User: The target is the PDZ domain of the probable periplasmic serine endoprotease DegP-like from Rickettsia conorii.

Target sequence: NLSITKNNITFGNLTEELRQKYTIPQDKMGIVITNIDEEESSFKIGDLITNINQKSIDDISKLEELYENAKKSDKKNILLLIERG

Starting minibinder sequence: QHYIFFSPGDGKKPTGEEMAEWVLENFGKDDPIAEKLLKKAVKKASKKGKKNKRKALKQRKKTLKYFKRTDSSAAKLMILVIEQIKKE

This is the structural model for those sequences.
Amino acid sequence: NLSITKNNITFGNLTEELRQKYTIPQDKMGIVITNIDEEESSFKIGDLITNINQKSIDDISKLEELYENAKKSDKKNILLLIERG
Amino acid sequence: QHYIFFSPGDGKKPTGEEMAEWVLENFGKDDPIAEKLLKKAVKKASKKGKKNKRKALKQRKKTLKYFKRTDSSAAKLMILVIEQIKKE
Repeated sequence: NLSITKNNITFGNLTEELRQKYTIPQDKMGIVITNIDEEESSFKIGDLITNINQKSIDDISKLEELYENAKKSDKKNILLLIERG
Repeated sequence: QHYIFFSPGDGKKPTGEEMAEWVLENFGKDDPIAEKLLKKAVKKASKKGKKNKRKALKQRKKTLKYFKRTDSSAAKLMILVIEQIKKE
């Protein structure tokens, strides 16, 4: 329950292990991409998702909620804000 | 910072016009000036040719100036939308 996979992309809640693995400072919050199971992706492993639809997030449960709501609606897109590197 | 549109289900990236509609729904819905400017910028960005590129650049500058004054996040998204349309 520390990770979730959608669209062949795995998102994880930040732990101290993941912060160290991907060099994410203590003052940054969000969820991190830990795996990508597709050949061509706009994402990269280690990307930190800080906001969804311009609202800050720090738990994959919020991503799952917004993902499922968008999937059910005519508005199928959600906007992710990413910090990379 | 980097914005990415994420499409649940089929994973297809939205078109520049779909991105523009998202921006207007979330930033320009209550601002008819923003709506008019962005729609015009999108329309001109989709046209080919040297004359149309000049017109598109003029409209882009005007629209960007407005968005930078009203919402800097929307200004960044406007650039993303226009760049996507140019690739299409």

Advisor: All structures and effects on binding here are a model's predictions, with no assay behind them.

User: What happens with His2→Phe in the binder's first strand and Leu77→Met in its fourth helix?

Advisor: This design probably ranks worse, so the starting sequence remains the current lead. Phe2 keeps histidine's backbone hydrogen bond with target Ile82 and adds packing against Ile82 and Arg84, while Met77 touches target Leu79 as leucine does. Binder Gln1 also gains a hydrogen bond to target Glu83. These added contacts do not explain a drop.

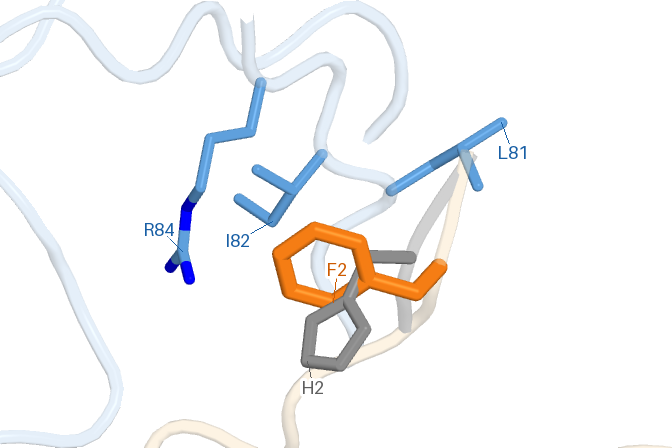
His2→Phe beside target Leu81, Ile82 and Arg84, with the old side chain gray, the new one orange and target residues blue. The close-ups each come from a single predicted structure, whose polar contacts are dashed; the description keeps to bonds found in a majority of the models.

User: How about Phe6→Ile in the binder's strand, with Pro14→Tyr in the following loop?

Advisor: The pair is predicted to be very damaging. In the current lead, Phe6 nestles among target residues including Phe11, Phe43, Tyr67, Ile78 and Leu80, and Pro14 rests on target Asn77. The altered binder cannot be placed reliably, so its contacts are unknown, and either replacement could be responsible.

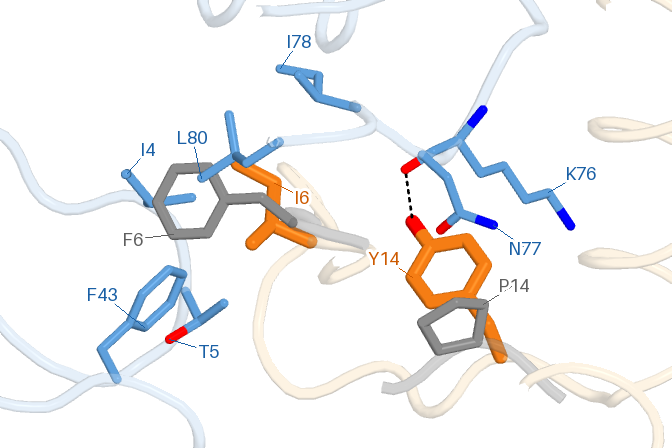
Phe6→Ile and Pro14→Tyr, with target residues including Phe43, Asn77, Ile78 and Leu80.

User: What about Tyr3→Met in the strand and Trp22→Pro in the binder's first helix?

Advisor: They are predicted to be tolerated, with no gain, and are not kept. Met3 still touches target Gln54 and Leu81 but loses tyrosine's hydrogen bond to Gln54 and its contact with Leu79. Pro22 stays against target Leu79 and trades Asn53 for Asn77. Binder Asn26 now meets target Asn53, Gln54 and Leu79, which may compensate for the missing aromatic rings.

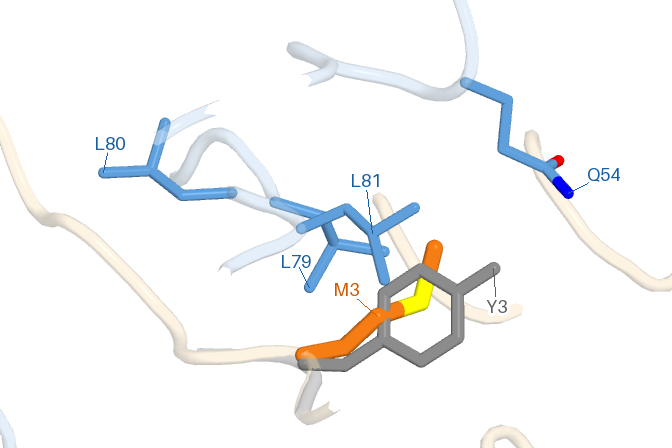
Tyr3→Met near target Gln54, Leu79, Leu80 and Leu81.

User: Suppose the binder takes Gln1→Trp at its tip and Phe5→Met in the strand?

Advisor: That design ranks far worse. Gln1 originally lies against target Leu81 and Phe5 against target Leu79, and no dependable arrangement emerges once they are replaced. A flexible methionine may cover the leucine less well than a flat ring, but its effect cannot be separated from that of the bulky tryptophan.

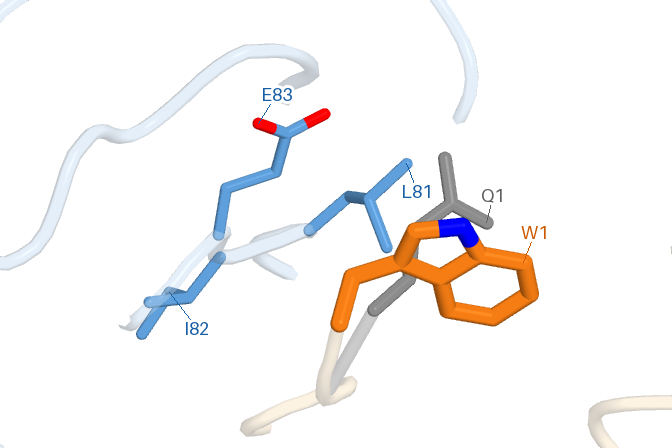
Gln1→Trp with target Leu81, Ile82 and Glu83.

User: And Phe5→Ile with Ser7→Ala, both in the binder's strand?

Advisor: Together they are expected to hurt. They remove the ring that covers target Leu79 and the hydroxyl that hydrogen-bonds to target Asn77. Either loss could matter, but the new complex is too uncertain to show what isoleucine and alanine do instead.

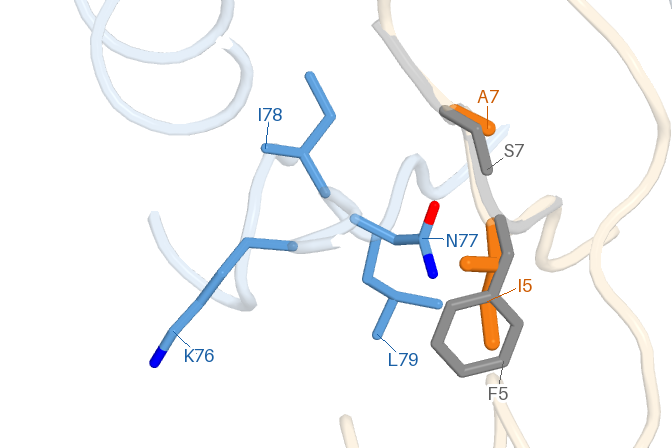
Phe5→Ile and Ser7→Ala alongside target Lys76, Asn77, Ile78 and Leu79.

User: How does the binder fare with Phe6→Asp, plus Phe27→Val in its first helix?

Advisor: It ranks about the same, and the current lead stands. Asp6 gives up most of phenylalanine's packing, but keeps contact with target Phe43 and the backbone bond with Ile78, and adds a hydrogen bond to Tyr67. Val27 only grazes target Gln54, where Phe27 packs. Elsewhere, binder Tyr3 lets go of target Gln54, while binder Pro8 reaches target Ile78 and takes over a backbone bond to Asn7. The new contacts may offset the lost hydrophobic surface, so a ring at position 6 appears dispensable in this pairing.

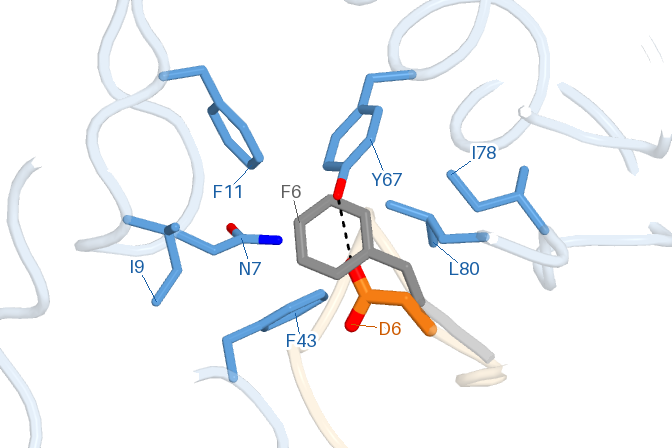
Phe6→Asp among target Asn7, Ile9, Phe11, Phe43, Tyr67, Ile78 and Leu80.

User: What does Ile4→Ala do alone in the binder's strand?

Advisor: It is predicted to be harmless, though no improvement. Alanine loses isoleucine's contacts with target Ser42 and Ile82, but still touches Phe43 and keeps the backbone hydrogen bond with Leu80. Strand pairing seems to matter more here than side-chain bulk.

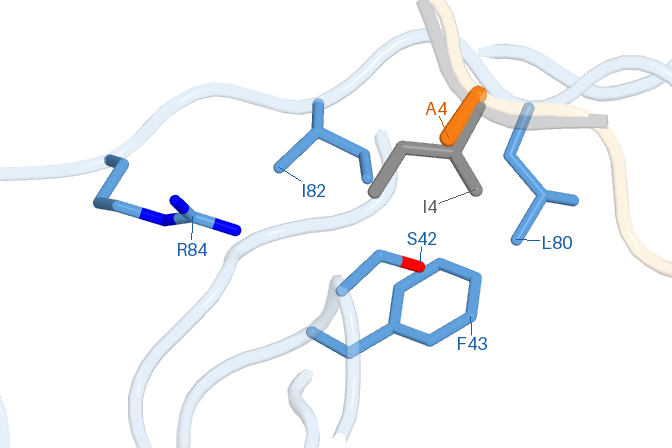
Ile4→Ala facing target Ser42, Phe43, Leu80 and Ile82.

User: And Pro14→Lys alone, in the binder's loop?

Advisor: This replacement is predicted to be harmful. Proline sits against target Asn77, whereas the lysine design has no trustworthy placement on the target. Proline restricts the backbone and may hold the loop in a useful shape. That would also fit the poor result of the design containing Tyr14.

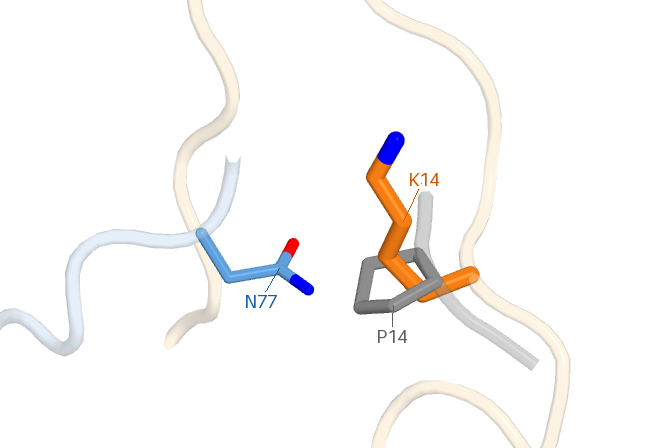
Pro14→Lys next to target Asn77.

User: What if the binder's strand gets Ser7→Pro?

Advisor: The ranking is essentially unchanged, so the starting sequence is still the current lead. Proline preserves the backbone hydrogen bond to target Asn7 but has no hydroxyl for target Asn77. Either that side-chain bond contributes little, or proline's rigidity makes up for it.

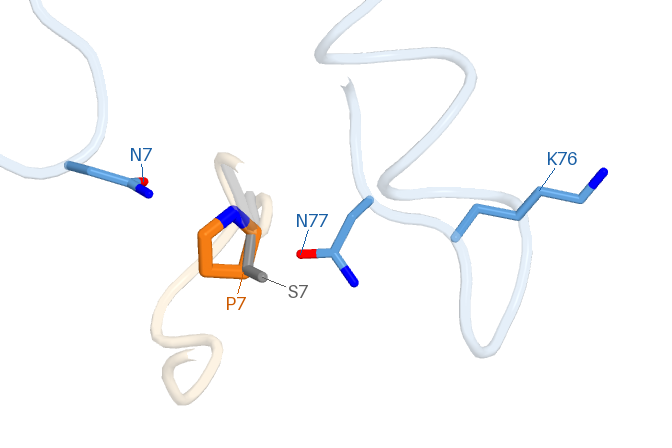
Ser7→Pro with target Asn7, Lys76 and Asn77.

User: How about Pro8→Val, in the loop just past that strand?

Advisor: It ranks better and becomes the current lead. Valine retains proline's packing against Tyr67, Ala70 and Lys71 on the target's helix, and also reaches target Lys76, Asn77 and Ile78. It forms a backbone hydrogen bond with Lys76 too. Unlike proline, valine has a backbone NH to donate, so the gain plausibly comes from extending the pairing between the chains while keeping a compact hydrophobic group against the helix.

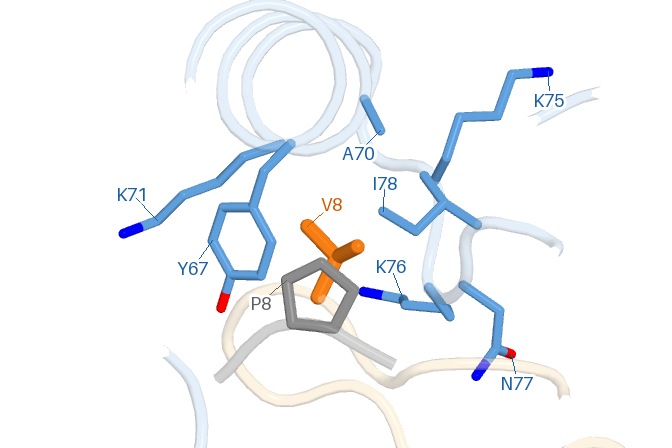
Pro8→Val amid target Tyr67, Ala70, Lys71, Lys76, Asn77 and Ile78.

User: With Val8 in place, what does Asp10→Gln do in the same loop?

Advisor: It is expected to hurt, and Asp10 stays. Neither residue makes a lasting contact with the target in this setting. Binder Ser7 picks up a hydrogen bond to target Asn77, but binder Phe5 and Val8 lose their packing on that residue, and binder Gln1 leaves target Glu83. The effect may be indirect, through the shape of the loop.

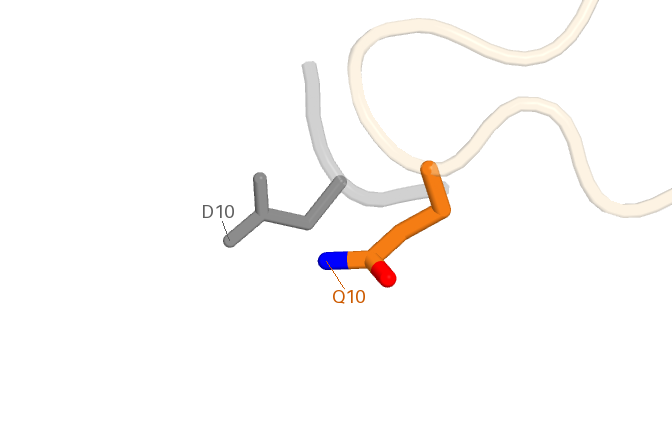
Asp10→Gln, with no target residue near enough to be drawn.

User: What about Tyr3→Phe together with Phe5→Pro in the binder's strand?

Advisor: This design ranks far worse than the current lead. Phe3 still lies on target Leu79 and Leu81 but loses tyrosine's hydrogen bond and packing with Gln54. Pro5 merely brushes target Ile78 and Leu79, whereas Phe5 rests against Asn77 and Leu79. Proline generally fits poorly in the middle of a strand, making it the likelier cause, although neither replacement is tested alone.

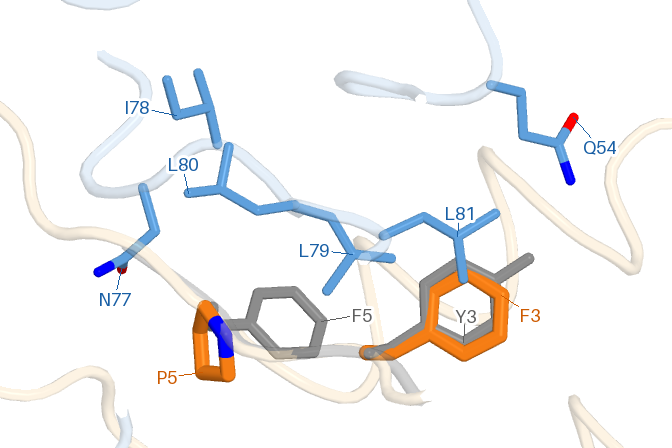
Tyr3→Phe and Phe5→Pro opposite target Gln54 and Asn77 through Leu81.

User: And Ser7→Pro combined with Glu18→Ser in the binder's first helix?

Advisor: The combination is predicted to be highly advantageous, and both join Val8 in the current lead. Glu18 has no stable contact, whereas Ser18 packs against target Lys76 and hydrogen-bonds to Asn77 through both backbone and side chain. Pro7 keeps serine's backbone bond to target Asn7. Binder Trp22 gains a hydrogen bond to target Asn53, while binder Phe27 slips off target Gln54.

A small polar residue may let the helix settle closer to the target. The earlier neutral result for Pro7 points toward Ser18, but that design lacks Val8, so proline may contribute here too.

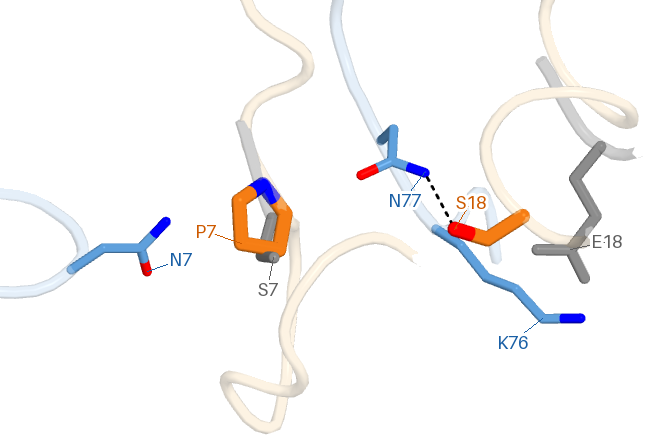
Ser7→Pro and Glu18→Ser around target Asn7, Lys76 and Asn77.

User: What comes of Asp10→Gln now, with Arg60→Ala in the binder's third helix?

Advisor: The pair is expected to help, and both enter the current lead. Gln10 hydrogen-bonds to target Asn8, where aspartate has no steady partner. Position 60 makes no lasting target contact either way. Binder Trp22 and Glu25 gain packing on target Gln54 and Lys75 respectively, while binder Val8 loses touch with target Ile78. Since Gln10 alone ranks worse on the earlier lead, the benefit may depend on Pro7 and Ser18 positioning the loop, or on an indirect effect of Ala60.

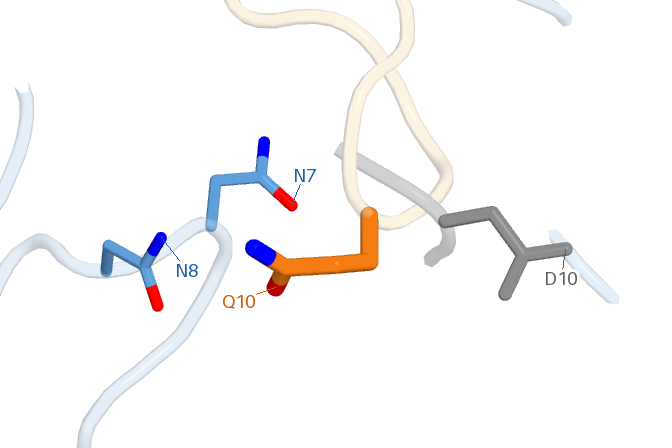
Asp10→Gln near target Asn7 and Asn8, with the old binder laid onto the new pose.

User: How does Ile4→Leu in the binder's strand compare?

Advisor: It ranks level with the current lead and is not adopted. Leucine reproduces isoleucine's packing on target Ser42, Phe43 and Ile82 and its backbone bond with Leu80, suggesting that this surface accepts either branching pattern. Binder Gln1 loses contact with target Glu83 at no evident cost.

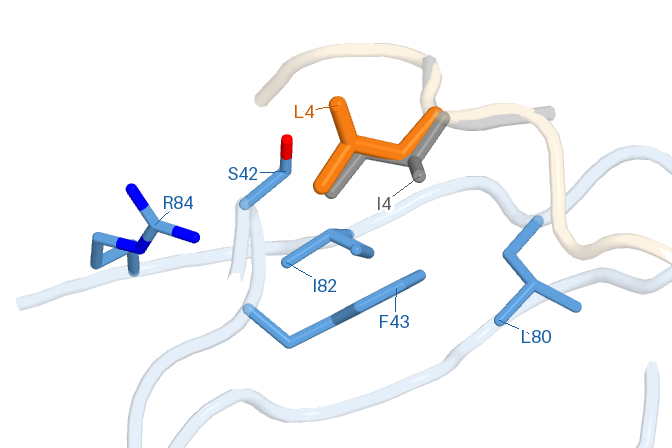
Ile4→Leu beside target Ser42, Phe43, Leu80, Ile82 and Arg84.

User: And Ile4→Val?

Advisor: Valine is predicted to be tolerated, without advantage, so Ile4 stays. Though one carbon smaller, it meets the same target residues, Ser42, Phe43 and Ile82, and keeps the backbone bond with Leu80. As with alanine and leucine, size seems to matter little.

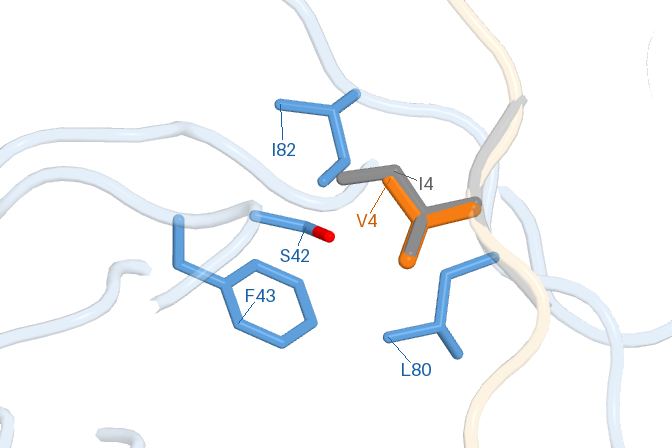
Ile4→Val against target Ser42, Phe43, Leu80 and Ile82.

User: Which design ranks best overall?

Advisor: It is the current lead, carrying Ser7→Pro, Pro8→Val, Asp10→Gln, Glu18→Ser and Arg60→Ala. It ranks far better than the start, and its interface is predicted with confidence.

Its sequence: QHYIFFPVGQGKKPTGESMAEWVLENFGKDDPIAEKLLKKAVKKASKKGKKNKRKALKQAKKTLKYFKRTDSSAAKLMILVIEQIKKE

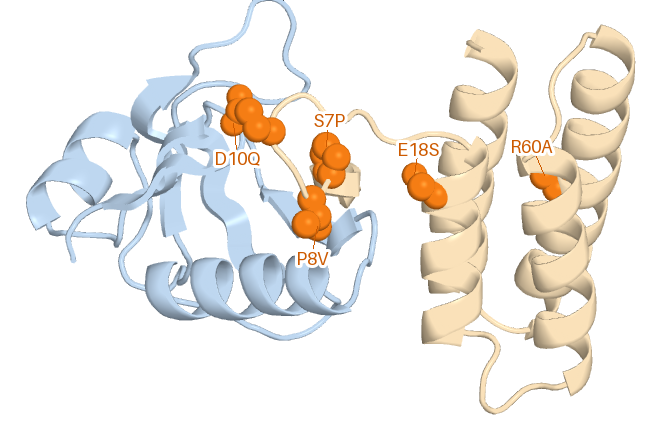
The whole final complex, with the target pale blue, the binder pale orange and side chains that differ from the start as orange spheres.

User: What does this target want from a binder?

Advisor: The predictions favor a strand whose backbone pairs with target Ile82, Leu80 and Ile78 through binder positions 2, 4 and 6, extended to target Lys76 by valine at position 8. Position 4 accepts aliphatic side chains from alanine to leucine. Phe6 fills a largely hydrophobic pocket, although aspartate bonding to target Tyr67 is tolerated alongside Val27.

On the strand's other face, the favored design covers target Leu79 with binder Tyr3, Phe5 and Trp22. It also places a small polar Ser18 against target Asn77, in company with binder Pro7, and keeps a salt bridge from binder Glu25 to target Lys75. Binder Gln10 is favored only in the design that also has Pro7, Ser18 and Ala60.

The predictions argue against replacing binder Pro14 or Phe5. Every design that changes either ranks worse, though the evidence for Phe5 comes entirely from paired replacements. Proline needs particular care: it suits binder positions 7 and 14, trails valine at 8, and is best avoided mid-strand at 5.